Editing a minibinder against a gene transfer agent family protein

The target was a gene transfer agent family protein from Alphaproteobacteria.

Target sequence: MGVGAGLLSLPTDIILPFADGEYKFALLLPQQIELEKTCGYIDAAGNQRRKGAIELYADLIAGVAVIEGEVVCNPHLGRASAFDCREVIRLGLIGGGKGEVNGAEVNVSAIRAKSLVETYVDTAPIVERWTLALAILRAAVEGYDPPKKAAPAKAPAAKPPRKPRSA

Starting binder: MISLRYKRTEDGLESEVSGPASPESAAALFVELEAELKSNGEADDEELADLYDDALDKVRARARQ

The predicted pose of the binder on its target:
Amino acid sequence: MGVGAGLLSLPTDIILPFADGEYKFALLLPQQIELEKTCGYIDAAGNQRRKGAIELYADLIAGVAVIEGEVVCNPHLGRASAFDCREVIRLGLIGGGKGEVNGAEVNVSAIRAKSLVETYVDTAPIVERWTLALAILRAAVEGYDPPKKAAPAKAPAAKPPRKPRSA
Amino acid sequence: MISLRYKRTEDGLESEVSGPASPESAAALFVELEAELKSNGEADDEELADLYDDALDKVRARARQ
Repeated sequence: MGVGAGLLSLPTDIILPFADGEYKFALLLPQQIELEKTCGYIDAAGNQRRKGAIELYADLIAGVAVIEGEVVCNPHLGRASAFDCREVIRLGLIGGGKGEVNGAEVNVSAIRAKSLVETYVDTAPIVERWTLALAILRAAVEGYDPPKKAAPAKAPAAKPPRKPRSA
Repeated sequence: MISLRYKRTEDGLESEVSGPASPESAAALFVELEAELKSNGEADDEELADLYDDALDKVRARARQ
């Protein structure tokens, strides 16, 4: 009963190794709204400005370069604060709502999300929270369909002919 | 800073992770590399899954040092 609907509507969640296991992250509409409330800056005219998921994604991707098969993350070149990255991760955990620790599924409530970021994000190098926040935002903004291995019976390529030496 | 690159070898795609990386930062950064490789047609899903596993294995091996 598989369908190709994912090509028309990519999933917006992502599962990543994090903290003490693997966790699902998603910025669903309630998390996007909360993100706008908690992330922002004071502009040059002194006005409070809010940042949504799209603007935060643009701020984070500015610190990433993709050149000739290499992806380099340099948070110094981006525009998002360490606080913004932390909030993306926290709200992503809430939207994802679950993880796996030592082979067992766990629920991720707002209380657990807060505890996870306090324990594992607030103490981590900024580059780690930047890369994690970027991945979460990419999934939310552009969608993400992780690579899938083919079934074991993939069609083999024809064997290449032996190269004759006739020079 | 942290970076992730790939190269094609006789046995498939191989990764190199530079800088202070953890499994979570390598996995997260791989998402960006994957987007590039898909957009230019350089890898299929099976190669990308293998490359992901290679990157994580290398980062975990470094941590055991």

All structures and binding effects here were computed, not measured, so read them as predictions.

The first step was E46Q/Y52Q, in the binder's second helix. The variant was predicted to perform on par with the parent sequence, meaning the best design so far. Both original residues only grazed the target. Q46 gained a hydrogen bond to the backbone of target A150, while Q52 stayed peripheral. Binder D45 lost its bond to the backbone of target K148, perhaps cancelling the gain. Neither edit was kept.

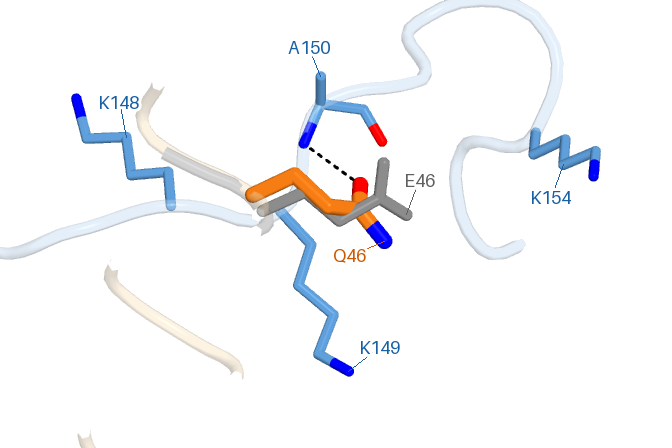
E46Q beside target K148, K149, A150 and K154, with the old side chain gray, the new one orange and target residues blue. Each close-up shows one of several predicted models, with close polar atoms joined by dashes; a bond that most other predictions lack is treated as absent in the text.

Next came P23L/S25K, at the start of the first helix. The models suggested that this variant may well bind far less tightly than the parent sequence. P23 had brushed target P17 and S25 had rested against target E128, but the variant could not be placed reliably. Lysine might seem a good partner for that glutamate, yet it may have been too long, or the helix may have needed its proline. Both edits were dropped.

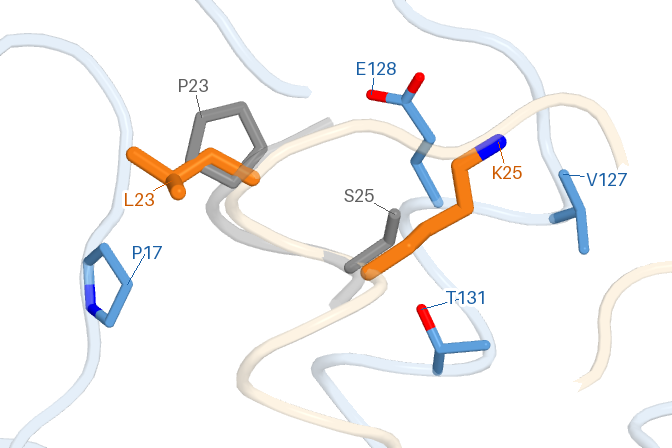
P23L and S25K with target P17, V127, E128 and T131.

With E46D in the second helix, predicted affinity was essentially unchanged. Where glutamate had skimmed target K148 and A150, the shorter aspartate lay against target K149 and hydrogen-bonded to the A150 backbone. As with glutamine, that bond brought no clear benefit, and E46 stayed.

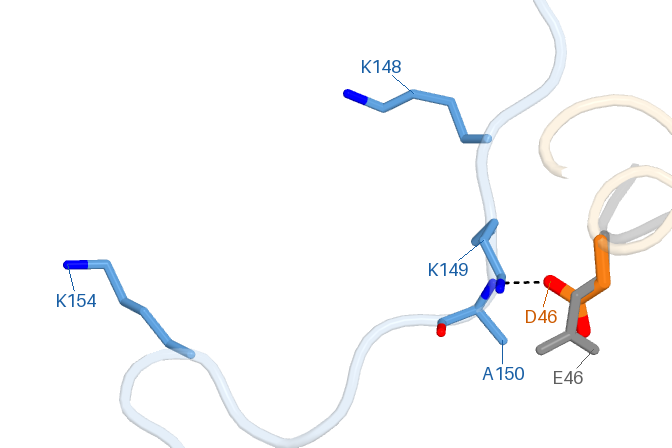
E46D with target K148, K149, A150 and K154.

S22T/K38R changed the loop before the first helix and that helix's far end. The variant was predicted to outperform the parent sequence. S22 had hydrogen-bonded to target E128, whereas T22, with its extra methyl group, packed against it. R38 kept the lysine's bond to the backbone of target D145. Elsewhere, binder L29 reached target T131, and binder E24 lost touch with target F18. Snugger packing may have helped, though neither edit could be credited alone. Both entered the parent sequence.

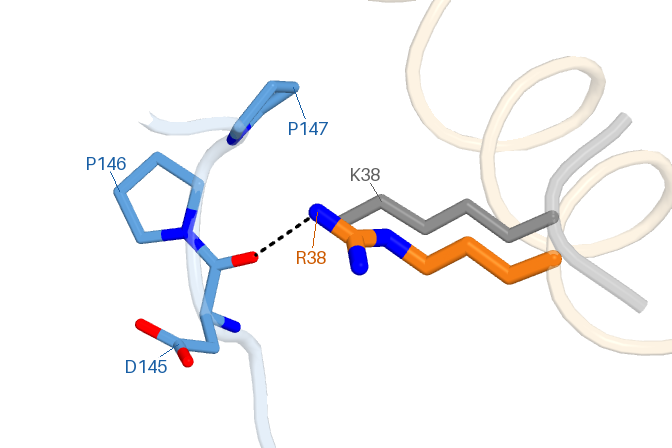
K38R with target D145, P146 and P147.

L4K/E46M, in the first strand and second helix, gave a variant expected to bind far less tightly. L4 had paired backbone to backbone with target V71, and now no convincing complex emerged. Since position 46 had tolerated other edits, suspicion fell on the charge replacing a hydrophobic strand residue, though methionine was not tested separately. The pair was discarded.

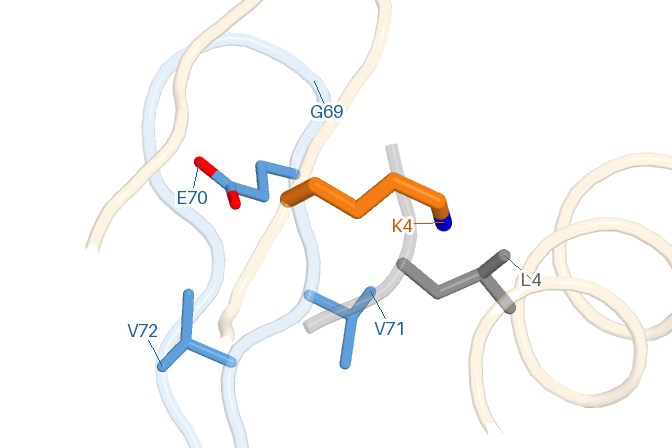
L4K, overlaid on the parent pose, with target G69, E70, V71 and V72.

Once S3W/S25T went into the first strand and first helix, predicted affinity fell. S3 had hydrogen-bonded to target E70 and touched both E70 and V72; tryptophan kept only the V72 contact. T25 still sat against target E128. Binder L33 gained contact with target G69, but binder M1, E24 and L29 lost theirs with target N74, P17 and T131, respectively. The bulky ring may have cost a useful bond and nudged the binder aside. Both serines stayed.

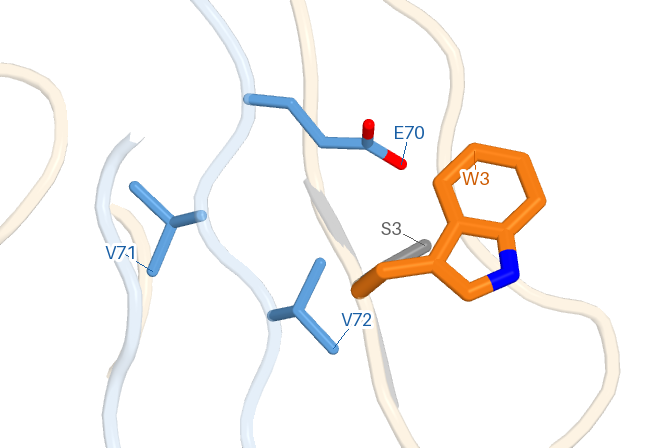
S3W with target E70, V71 and V72.

L33Y/E34H changed neighbors in the first helix, and the variant performed far worse in the models. Y33 kept leucine's contact with target V71 and added a hydrogen bond to the backbone of target G69. H34 preserved glutamate's interactions with target Y144 and P147 and also reached P146. However, binder Y6 lost its backbone bond to G69, and binder M1 and L29 lost some packing. The new tyrosine may have disrupted the strand pairing by competing for G69. Neither edit survived.

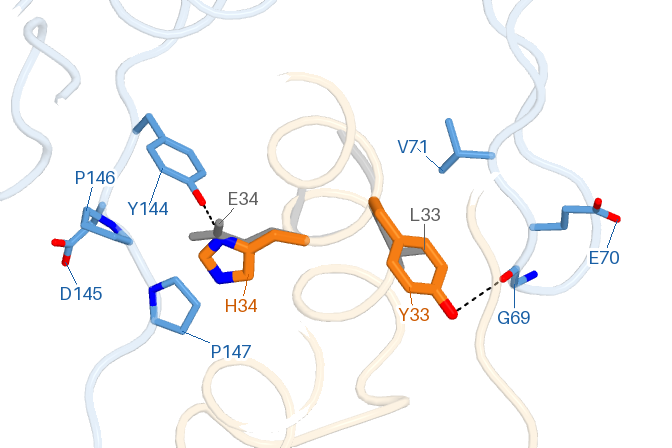
L33Y and E34H with target G69 to V71 and Y144 to P147.

Taken alone, A21V, in the loop before the first helix, was predicted to loosen binding. Neither alanine nor valine made lasting contact with the target, so the contacts did not explain the loss. Alanine was retained.

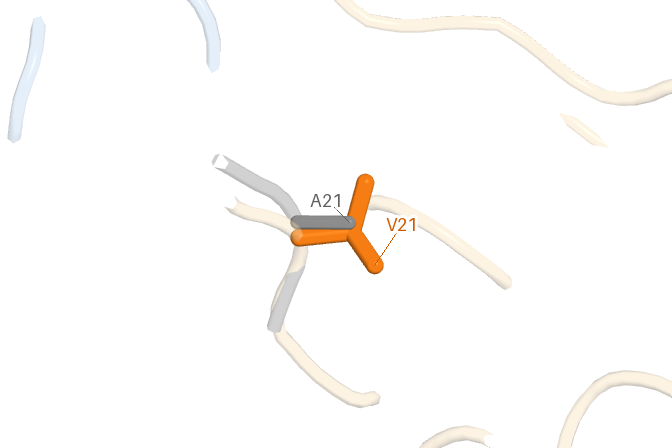
A21V, with no target residue near enough to draw.

With M1T/Y6Q at the N-terminus and in the first strand, computed affinity dropped sharply. M1 had lain against target V72 and N74, while Y6 had both packed against target G69 and paired with its backbone. The variant had no dependable binding position. Smaller, more polar side chains may have weakened both ends of the strand, and the edits were set aside.

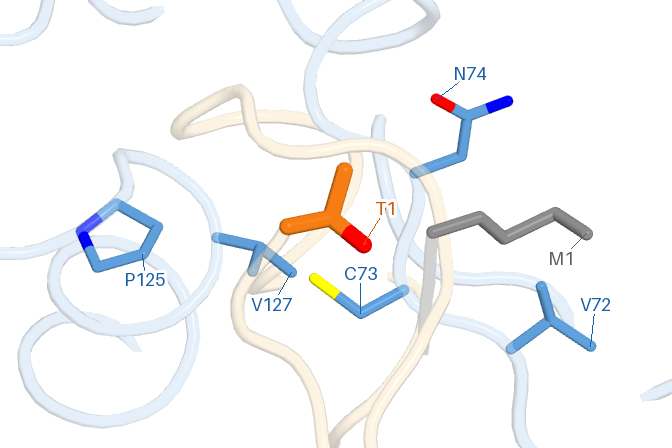
M1T, overlaid on the parent pose, with target V72, C73, N74, P125 and V127.

The next step, E24T near the start of the first helix, was predicted to perform better than the parent sequence. Glutamate had leaned on target P17 and, in the starting model, sat close to the similarly charged target E128. Threonine hydrogen-bonded to the P17 backbone and touched target L132. Binder S25 also gained a bond to E128, although binder L29 slipped off target T131. Trading likely charge repulsion for a compact hydrogen-bond donor plausibly explained the gain. T24 was carried forward.

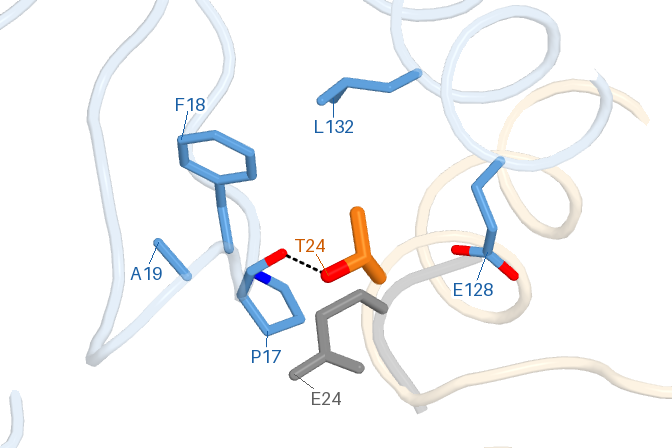
E24T with target P17, F18, A19, E128 and L132.

I2W/A21Y put aromatic rings in the first strand and the loop before the first helix. This variant was expected to bind much less tightly. I2 had paired with the backbone of target C73 and nestled against target V127 and T131. W2 touched target P75 and V127 but lost the backbone bond, while Y21 only grazed the target. Tryptophan may have pried the strands apart, outweighing fresh packing by binder T24 and L29. Both edits were rejected.

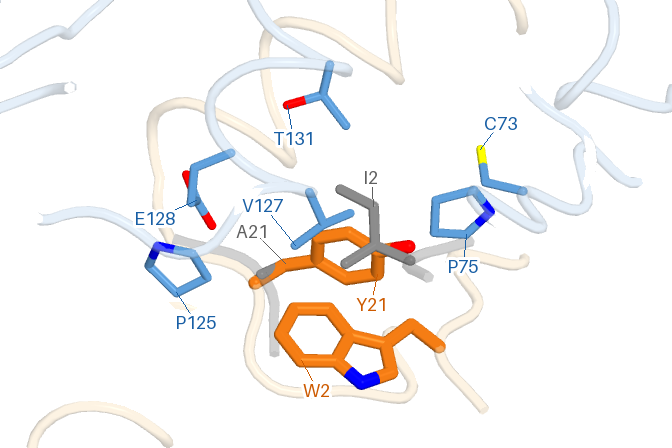
I2W and A21Y, with the old binder overlaid on the new pose, near target C73, P75, V127, E128 and T131.

Once E32Y/E34I was in the first helix, modelled affinity was lower. Y32 kept glutamate's packing against target V71, L134 and R138, reached target I61 and bonded to the L134 backbone, but it gave up the salt bridge to R138. I34 still touched target P147 but lost the hydrogen bond and packing with target Y144. The new contacts apparently did not repay the lost polar ones, and both glutamates remained.

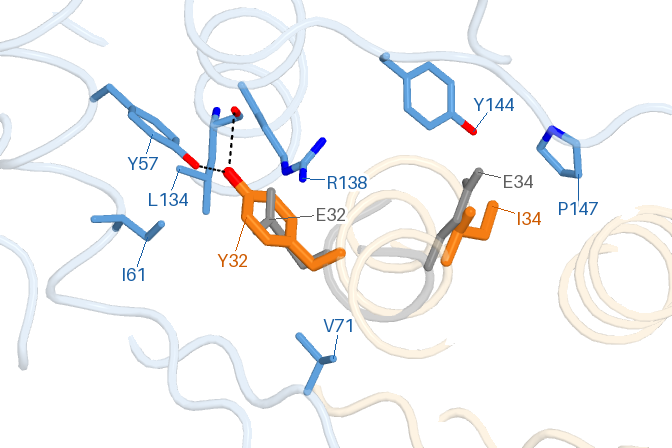
E32Y and E34I with target I61, V71, L134, R138, Y144 and P147.

T22M, in the loop leading into the first helix, was predicted to fare far worse than the parent sequence. By now T22 both touched and hydrogen-bonded to target E128; with methionine, the binder found no trustworthy placement. Serine and threonine each offer a short side chain with a hydroxyl, which can also cap a helix, and losing that probably mattered. T22 stayed.

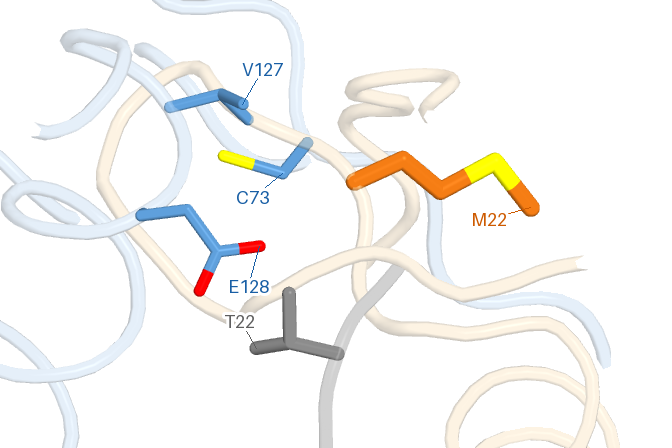
T22M, overlaid on the parent pose, with target C73, V127 and E128.

L33I/D50Y edited both helices, and the models suggested it may well bind far less tightly. I33 kept leucine's contact with target V71 and added G69 and E70. Y50 exchanged a salt bridge to target K149 for contact with target P156. The branched isoleucine could have crowded the target strand, or tyrosine could have suited the lysine-rich tail poorly; the contacts did not settle which. Neither was kept.

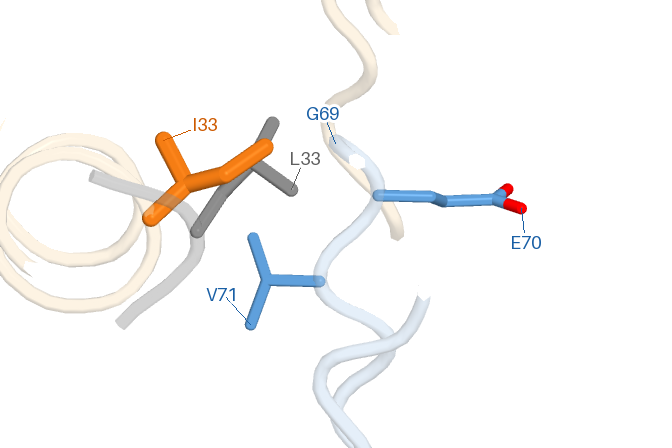
L33I with target G69, E70 and V71.

With A28G/D45E, in the first and second helices respectively, predicted affinity rose. A28 had pressed against target T131, whereas glycine only skimmed T131 and A135. E45 kept aspartate's bond to the backbone of target K148 but left target P147. Binder T24 now packed against and bonded to target E128, and binder L29 regained T131, although binder M1 lost target N74. Removing a methyl group may have let the helix settle closer, but the edits were not separated. Both joined the parent sequence.

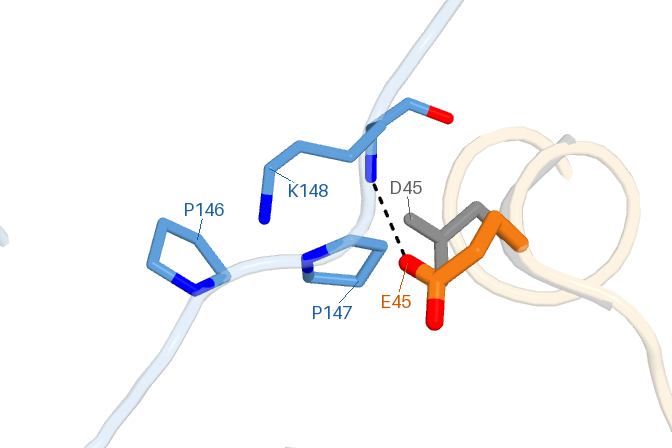
D45E with target P146, P147 and K148.

D50K/D53Q, in the second helix, performed about as well as the parent sequence in the models. Both aspartates had formed salt bridges with target K149, and neither replacement held a steady contact. Binder T24 also lost its interactions with target E128. The bridges may have been worth little, as is common for charges exposed to water. The edits were not adopted.

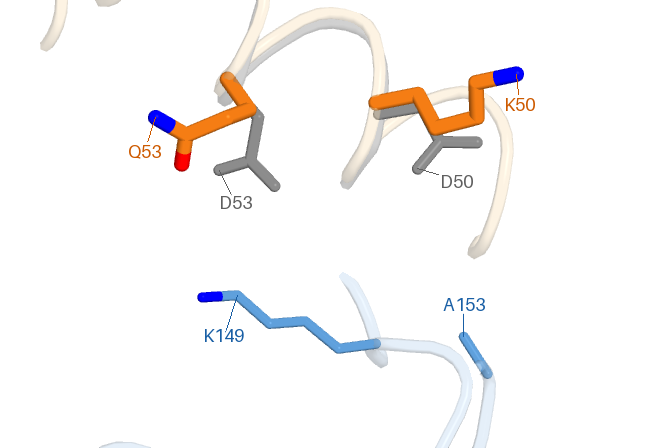
D50K and D53Q with target K149 and A153.

The best design overall carried S22T/E24T/A28G/K38R/D45E. It was predicted to bind far better than the starting design, with a confidently modelled interface.

Final binder: MISLRYKRTEDGLESEVSGPATPTSAAGLFVELEAELRSNGEADEEELADLYDDALDKVRARARQ

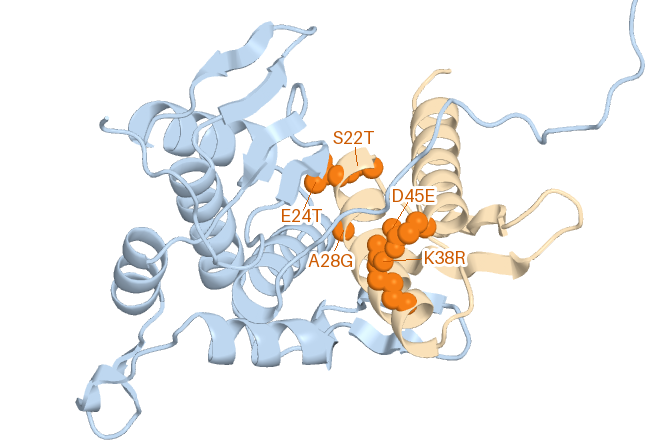
The final complex, with the target pale blue, the binder pale orange and side chains that differ from the start as orange spheres.

The predictions favored a binder whose first strand paired with target G69 to C73 through the backbones of I2, L4 and Y6, with a small hydrogen-bonding S3 facing target E70. Around target E128 and P17, they favored short hydroxyl-bearing side chains at binder positions 22, 24 and 25. Further along the helix, the best design kept leucines at 29 and 33 against target V71, and glutamates at 32 and 34 for target R138 and Y144. Binder G28, R38 and E45 were favored only within paired edits, while positions 46, 50, 52 and 53 tolerated some polar swaps.

The models argued against an acid at binder position 24, methionine at 22 and valine at 21. Less directly, the paired edits warned against adding bulk or charge to the pairing strand, lengthening residue 25, reshaping L33 or giving up the glutamates at 32 and 34, even when a replacement made new contacts of its own.